How can a small protein grip a surface where greasy side chains lie among charged ones? It must cover the hydrocarbon without stranding a charge away from water or a partner. That was the problem posed by the global transcriptional regulator CodY C-terminal domain-containing protein from Caldinitratiruptor microaerophilus.

Here was the target: MDQVRYPMAVMNEKVKNVLSVLTFSEEEVLHKVIEALSETRATVVTSSRLTDNGRITRSVVLSLFRLLAAAGIIRFRSAGAKGTRVGVVDTEAWQSLREALARRR

And here was the starting minibinder, 93 residues long: SELREEIEAEIREHAEENINAAAEALEEDEDDEITEDDIANTVKRAVMLAIKQVKEKYPEEVTPRMTKSLFEAIVEEHLDAVIERVMEKVAAQ

Here is the predicted structure of the unmutated complex.
């Protein structure tokens, strides 16, 4: 990993790769996850916040989390009604992902 | 060539890292509705991420043909073990 690159000038490699395979539905969920974690600095996001009261399926949420975990960006554990515990594994990648997604809207 | 072998080894190393991260996430997920298709999709995406990562370093050397060949080989080599690992853990819950 190239630690000498400026994050703002060059998109993180993990982020570029994730965005290349991200589905439209997963991108929608990702916006919500970023918003939720930014508000609380918490590692827990409730199911109702992410599923938008049933409008977004649970399978899409899990598909996104599995992709981000496979990329080495996050780790997560779903606890049913209590929500999902999300931990950031690669802080630089996570910040780059937030910035990249903000520009895509 | 020696460079090609090094690139393939790097891809496999990253793929193994990504596959293990995916398997750990699938094992820690309390979703009892997880299917073999869910696992397969996750593994395939983990492998593709590894190939794309290395392609950024070696864009001329990681050709579409190399990508397809390695993707199919690596998925075939790992998928059954990941399915067994995850389904065994889910059954133990």
């Amino acid at each position: 990993m190239d630690q000498v690159r400026y994050p703002m000038a060059v998109m993180n490699e993990k982020v570029k790769n994730v965005l290349s395979v991200l589905t439209f539905s997963e991108e929608e969920v990702l916006h919500k996850v970023i918003e939720a974690l930014s508000e609380t600095r918490a590692t827990v996001v409730t199911s109702s916040r992410l599923t938008d009261n049933g409008r977004i399926t649970r399978s899409v949420v899990l598909s996104l989390f599995r992709l981000l975990a496979a990329a080495g960006i996050i780790r997560f554990r779903s606890a049913g009604a209590k929500g999902t515990r999300v931990g950031v594994v690669d802080t630089e990648a996570w910040q780059s992902l937030r910035e990249a997604l903000a520009r895509r809207r | 060539s020696e460079l090609r072998e090094e690139i393939e080894a790097e891809i496999r190393e990253h793929a193994e890292e990504n596959i293990n991260a995916a398997a750990e996430a699938l094992e820690e997920d309390e979703d009892d509705e997880i299917t073999e298709d869910d696992i397969a999709n996750t593994v395939k995406r983990a492998v593709m991420l590894a190939i794309k990562q290395v392609k950024e370093k070696y864009p001329e050397e990681v050709t579409p043909r190399m990508t397809k060949s390695l993707f199919e080989a690596i998925v075939e080599e790992h998928l059954d073990a990941v399915i067994e690992r995850v389904m065994e853990k889910v059954a133990a819950q």

Every structure and binding effect here came from a prediction model, so take them as plausible guesses rather than measurements. A script made each variant from the best design so far, which I'll call the parent sequence.

## Variant 1

We began with p.Ile34Asp, at a loop isoleucine that grazed target Arg66. Judged against the parent sequence, it conferred greatly diminished predicted binding. The binder could no longer be placed reliably. An acid near arginine sounds attractive, but perhaps the isoleucine supported the loop's shape.

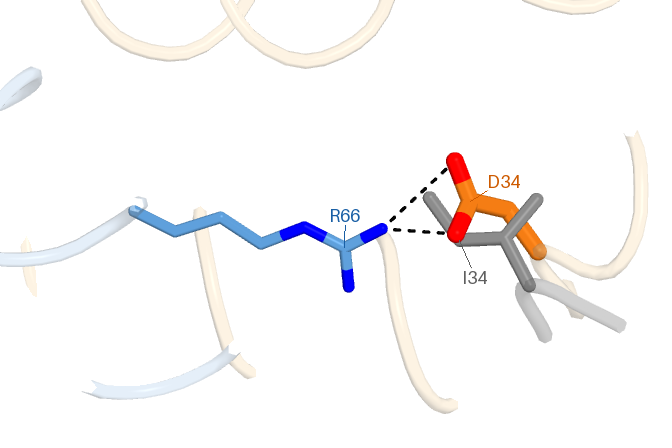
The edit p.Ile34Asp beside target Arg66, with the old side chain gray, the new one orange and the target blue. Throughout, dashed lines are the polar contacts of just the one model drawn; some don't hold up in repeat predictions, and the text doesn't count them.

## Variant 2

Next, p.Asp32Glu lengthened a loop acid that had no steady partner. It was a predicted gain for binding and was carried forward. The glutamate found no steady partner either, and binder Leu49 lost touch with target Ala70, so the contacts left this gain unexplained.

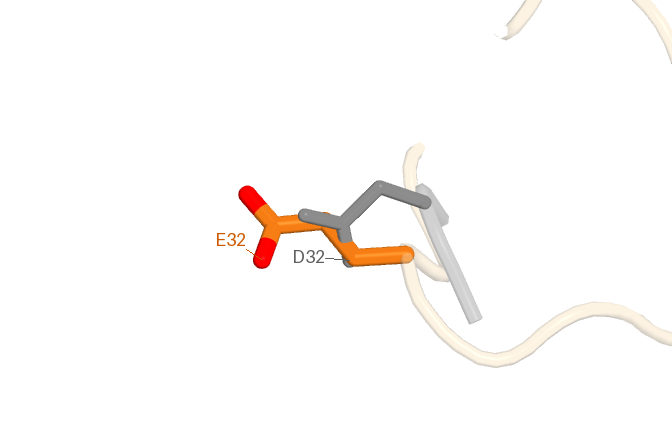
The edit p.Asp32Glu, with no target residue near enough to draw.

## Variant 3

In helix 2, p.Leu49Ile changed a leucine nestled against target Asn17, Val18, Leu67 and Ala71. The expected effect on affinity was severely detrimental. No convincing complex emerged. Isoleucine is just as large but branches nearer the backbone, which probably spoiled the fit.

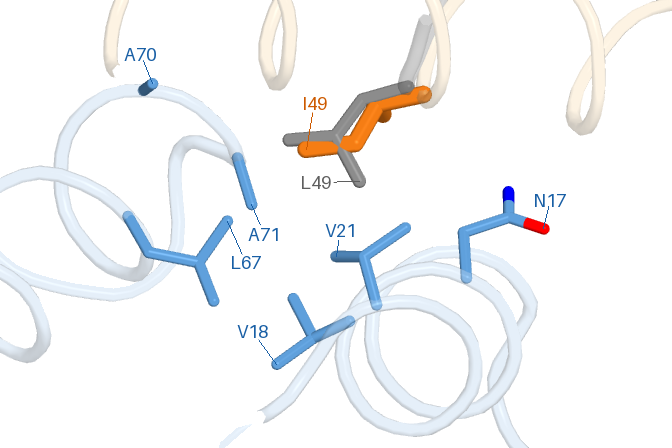
The edit p.Leu49Ile among target Asn17, Val18, Val21, Leu67, Ala70 and Ala71.

## Variant 4

Farther along that helix, p.Glu56Asn replaced an acid that paired with target Lys16 but also pressed against target Glu13. Compared with the parent sequence, it conferred improved predicted binding, and it stayed. The asparagine hydrogen-bonded to target Asn17, and binder Leu49 regained target Ala70. Relieving repulsion between the acids plausibly outweighed the lost salt bridge.

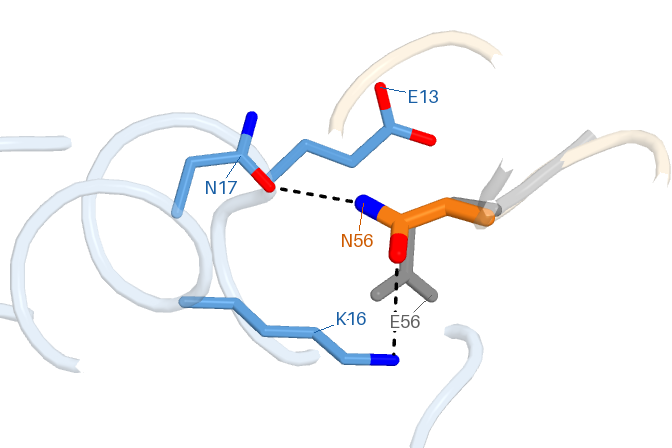
The edit p.Glu56Asn near target Glu13, Lys16 and Asn17.

## Variant 5

In helix 1, p.Glu28Asp shortened a glutamate that lay against target Arg77 in a salt bridge and shared a backbone hydrogen bond with target Ser78. It was computed to be binding-neutral and was not kept. Aspartate only brushed target Phe76, Arg77 and Ser78, suggesting those bonds added little.

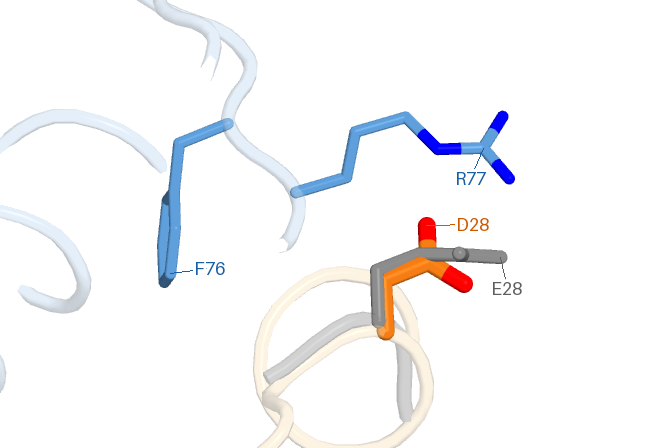
The edit p.Glu28Asp beside target Phe76 and Arg77.

## Variant 6

Then p.Glu28Trp changed that same glutamate, while p.Asp29Tyr replaced a loop acid that paired with target Arg66 and touched target Phe76. The modelled effect on affinity was strongly detrimental. No dependable binding arrangement remained. Bulky rings may have crowded this edge, though neither edit could be blamed alone.

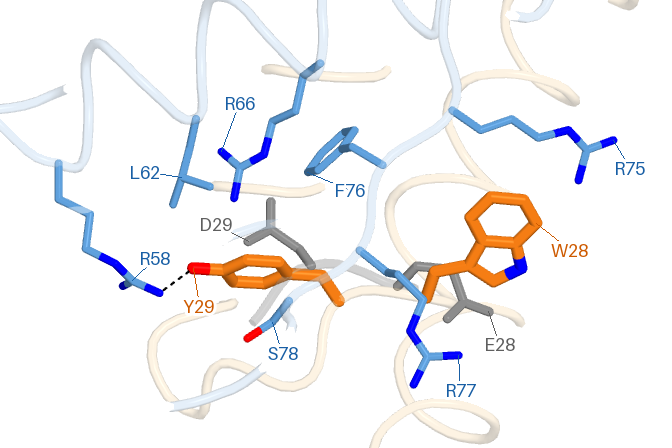
The edits p.Glu28Trp and p.Asp29Tyr near target Arg58, Leu62, Arg66 and Arg75 through Ser78.

## Variant 7

Here p.Ala21Asn replaced a helix 1 alanine that skimmed target Ala69 and Ala70, and p.Asp29Asn neutralized the acid contacting target Arg66 and Phe76. Against the parent sequence, the pair conferred improved predicted binding, and both were carried forward.

Binder Asn21 settled against target Ala70, while binder Asn29 only grazed target Leu62 and Arg66. Binder positions 28 and 29 lost their salt bridges, and binder Leu49 and Lys52 slipped off target Ala70 and Ser20, respectively. The contacts offered no clear explanation, and neither edit earned sole credit.

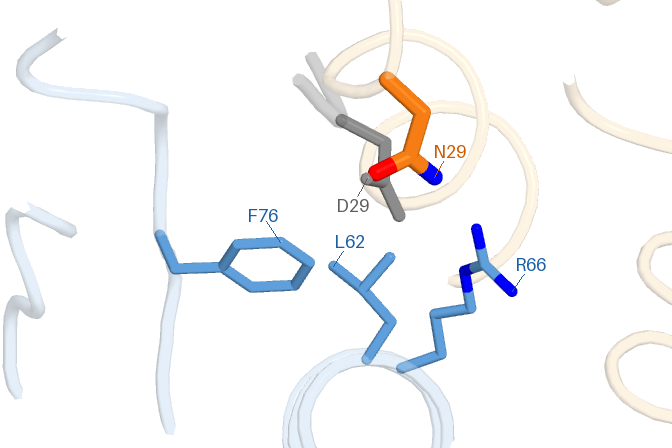
The edit p.Asp29Asn near target Leu62, Arg66 and Phe76.

## Variant 8

With p.Ala25Gln, a helix 1 alanine resting on target Arg66 and Phe76 grew longer. The edit was predicted to be binding-neutral and was set aside. Glutamine touched target Ala69, Arg75 and Phe76, hydrogen-bonding to the last one's backbone. Perhaps stripping water from its amide cost what those contacts earned.

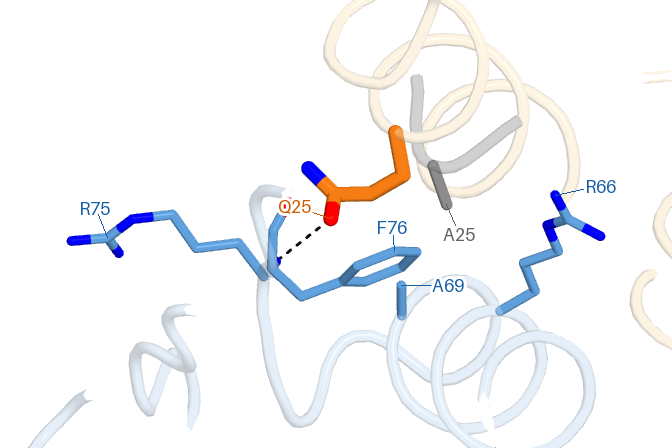
The edit p.Ala25Gln among target Arg66, Ala69, Arg75 and Phe76.

## Variant 9

Next, p.Asn56Arg replaced the asparagine bonded to target Asn17. No real effect on affinity was expected, so the parent sequence stood. Arginine kept that bond and engaged target Glu13 through a salt bridge and a hydrogen bond to its backbone. But it also lay against target Lys16, so attraction and repulsion may have cancelled.

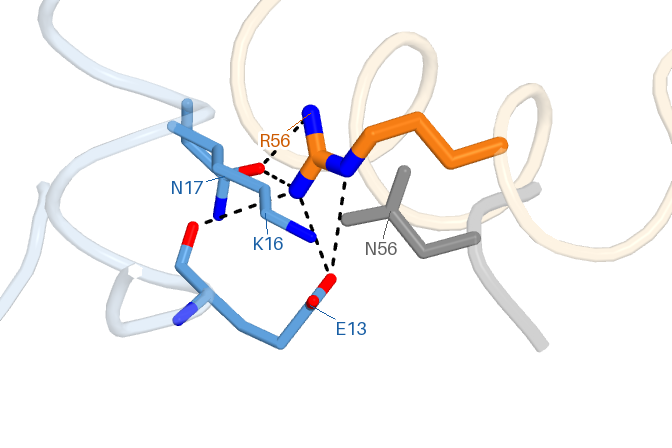
The edit p.Asn56Arg near target Glu13, Lys16 and Asn17.

## Variant 10

The edit p.Ala25Gly removed the methyl group touching target Arg66 and Phe76. Relative to the parent sequence, it conferred diminished predicted binding and was dropped. Glycine scarcely reached target Phe76, and binder Asn21 left target Ala70, despite new contacts elsewhere. Lost packing and a floppier helix were both plausible causes.

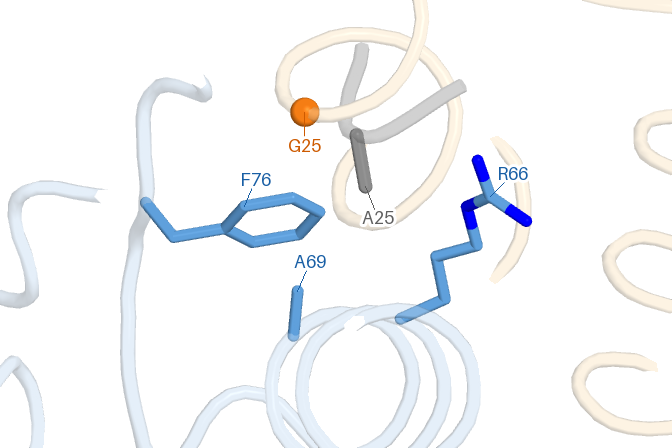
The edit p.Ala25Gly beside target Arg66, Ala69 and Phe76.

## Variant 11

Now p.Asp31His changed a loop acid that brushed target Ser78, and p.Lys52Ala trimmed a helix 2 lysine lying across target Asn17 and Val21. Together they were binding-neutral in the prediction, and neither stayed. Histidine touched target Arg77 and hydrogen-bonded to the backbone of target Ser78, while alanine retained only target Asn17. Gains around the loop may have offset a loss on the helix.

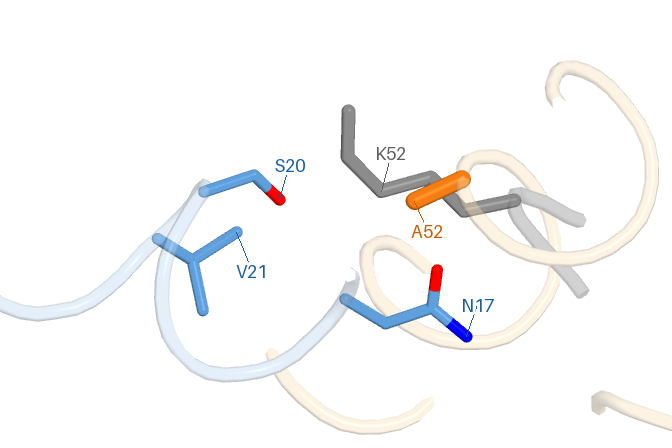
The edit p.Lys52Ala near target Asn17, Ser20 and Val21.

## Variant 12

With p.Leu49Trp, we returned to the leucine contacting target Asn17, Val18, Leu67 and Ala71. The computed effect on affinity was severely detrimental. The binder had no credible placement. Tryptophan was probably too large, and, as with isoleucine, being hydrophobic was apparently not enough.

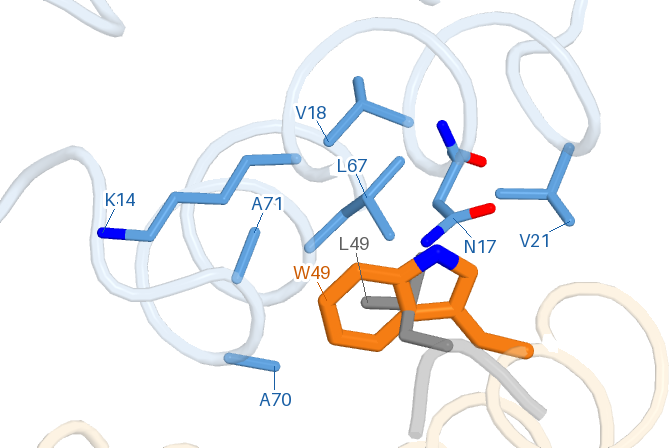
The edit p.Leu49Trp among target Lys14, Asn17, Val18, Val21, Leu67, Ala70 and Ala71.

## Variant 13

One turn away, p.Arg45Gln replaced an arginine that paired with target Glu26, leaned on target Leu67, and hydrogen-bonded to target Ser63 and the backbone of target Val21. Judged against the parent sequence, it conferred greatly diminished predicted binding. Glutamine still held target Ser63 and Leu67 but lost Glu26 and Val21. It likely lacked the reach and charge to complete that network.

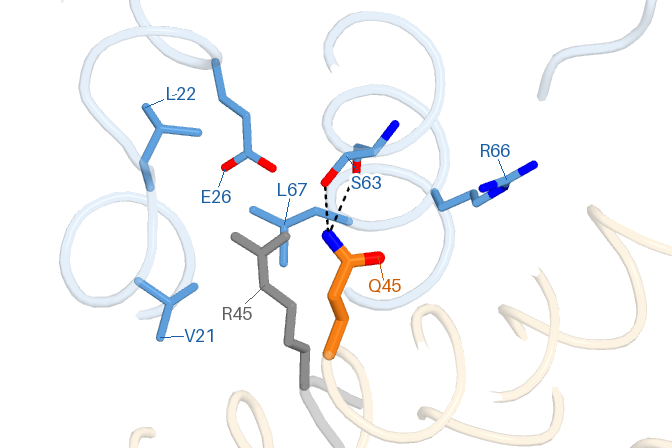
The edit p.Arg45Gln among target Val21, Leu22, Glu26, Ser63, Arg66 and Leu67.

## Variant 14

In the loop, p.Asn29Gln changed a residue grazing target Leu62 and Arg66, and p.Asp31Ala one grazing target Ser78. The pair was modelled as binding-neutral and was not kept. Glutamine hydrogen-bonded to target Arg66 and touched target Phe76, while alanine had no steady partner. Binder Glu33 gained a salt bridge, but binder Ala25 and Glu28 lost packing, suggesting an even trade.

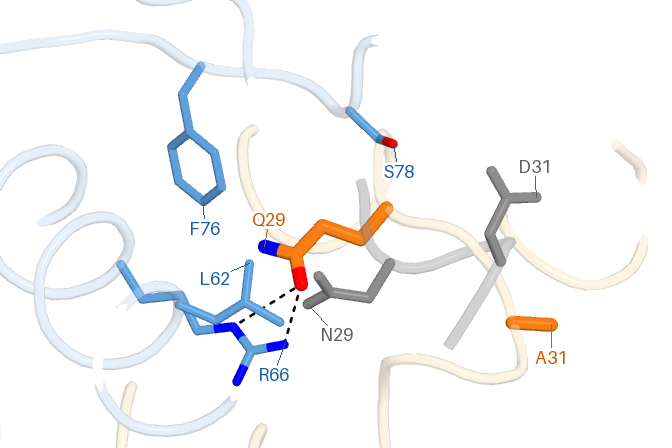
The edits p.Asn29Gln and p.Asp31Ala near target Leu62, Arg66, Phe76 and Ser78.

## Variant 15

Then p.Lys52Ser shortened the lysine spanning target Asn17 and Val21. The expected effect on affinity was detrimental, so lysine stayed. Serine reached only target Asn17, which lost its hydrogen bond with binder Gln53. Lysine's long hydrocarbon stem probably helped by covering target Val21, a contribution the accompanying histidine may have made up for when alanine was tried.

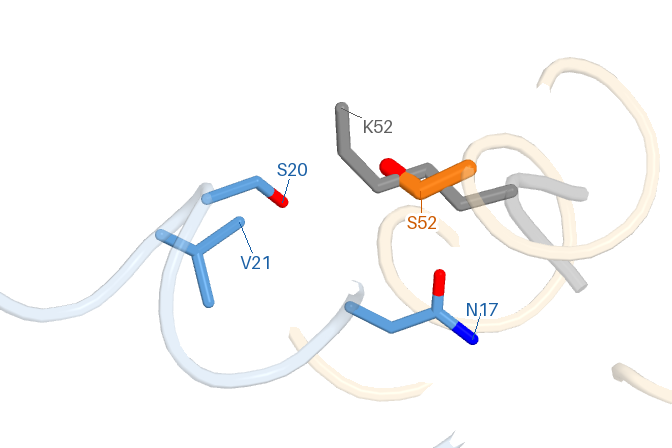
The edit p.Lys52Ser near target Asn17, Ser20 and Val21.

## Variant 16

Here p.Glu32Lys reversed a charge that by now paired with target Arg58, and p.Asn56Ile removed the amide bonded to target Asn17. Against the parent sequence, they conferred essentially no change in predicted binding and were left behind. Lysine found no steady partner, and isoleucine rested on target Glu13. This fitted the idea that binder position 56 mainly needed to avoid an acid, though the paired edits could have masked each other.

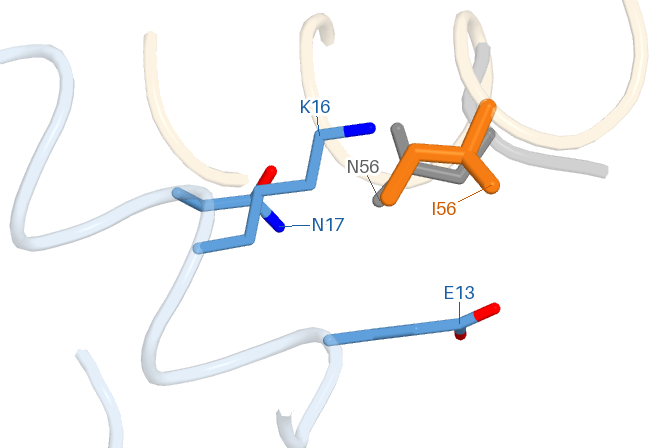
The edit p.Asn56Ile near target Glu13, Lys16 and Asn17.

## Variant 17

The edit p.Glu28Ala cut back the glutamate leaning on target Arg77. It was predicted to be binding-neutral and was not adopted. Alanine still touched that arginine and made a backbone hydrogen bond with target Ser78, so the acid seemed dispensable.

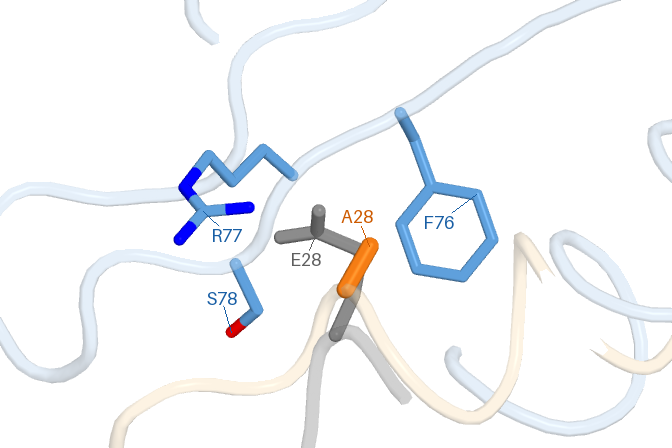
The edit p.Glu28Ala beside target Phe76, Arg77 and Ser78.

## What the predictions favored

The best design was variant 7, carrying p.Ala21Asn, p.Asp29Asn, p.Asp32Glu and p.Glu56Asn. It was predicted to bind far better than the start, through a confidently modelled interface.

Its sequence was: SELREEIEAEIREHAEENINNAAEALEENEDEEITEDDIANTVKRAVMLAIKQVKNKYPEEVTPRMTKSLFEAIVEEHLDAVIERVMEKVAAQ

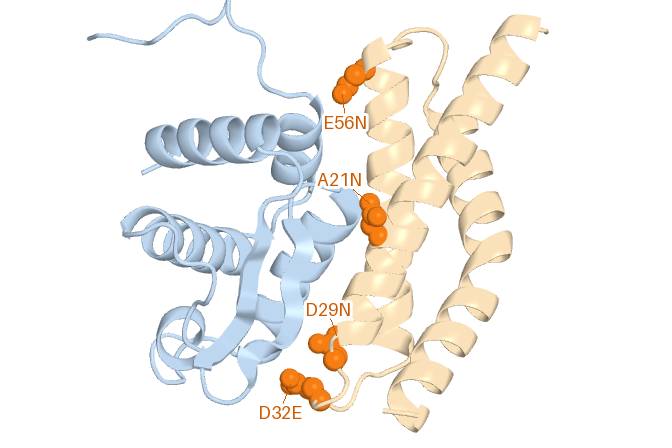
The final complex, with the target pale blue, the binder pale orange and side chains that differ from the start as orange spheres.

So what did this target want? Above all, the predictions favored two residues on the binder's second helix: Leu49, shaped to the patch around target Val18, Leu67 and Ala71, and Arg45, long and positive enough to reach target Glu26. They also favored a long side chain at binder position 52 over target Val21, a non-acidic one at binder position 56, and at least a methyl group at binder position 25 against target Phe76. In the binder's loop they preferred Glu32 and Ile34, along with Asn29 when paired with Asn21 in helix 1.

Extra polar contacts around the rim often brought no predicted benefit. The binder changes to avoid were earlier branching or extra bulk at 49, a shorter, neutral residue at 45, aspartate at 34, glycine at 25, serine at 52, and large aromatic rings at 28 and 29 together.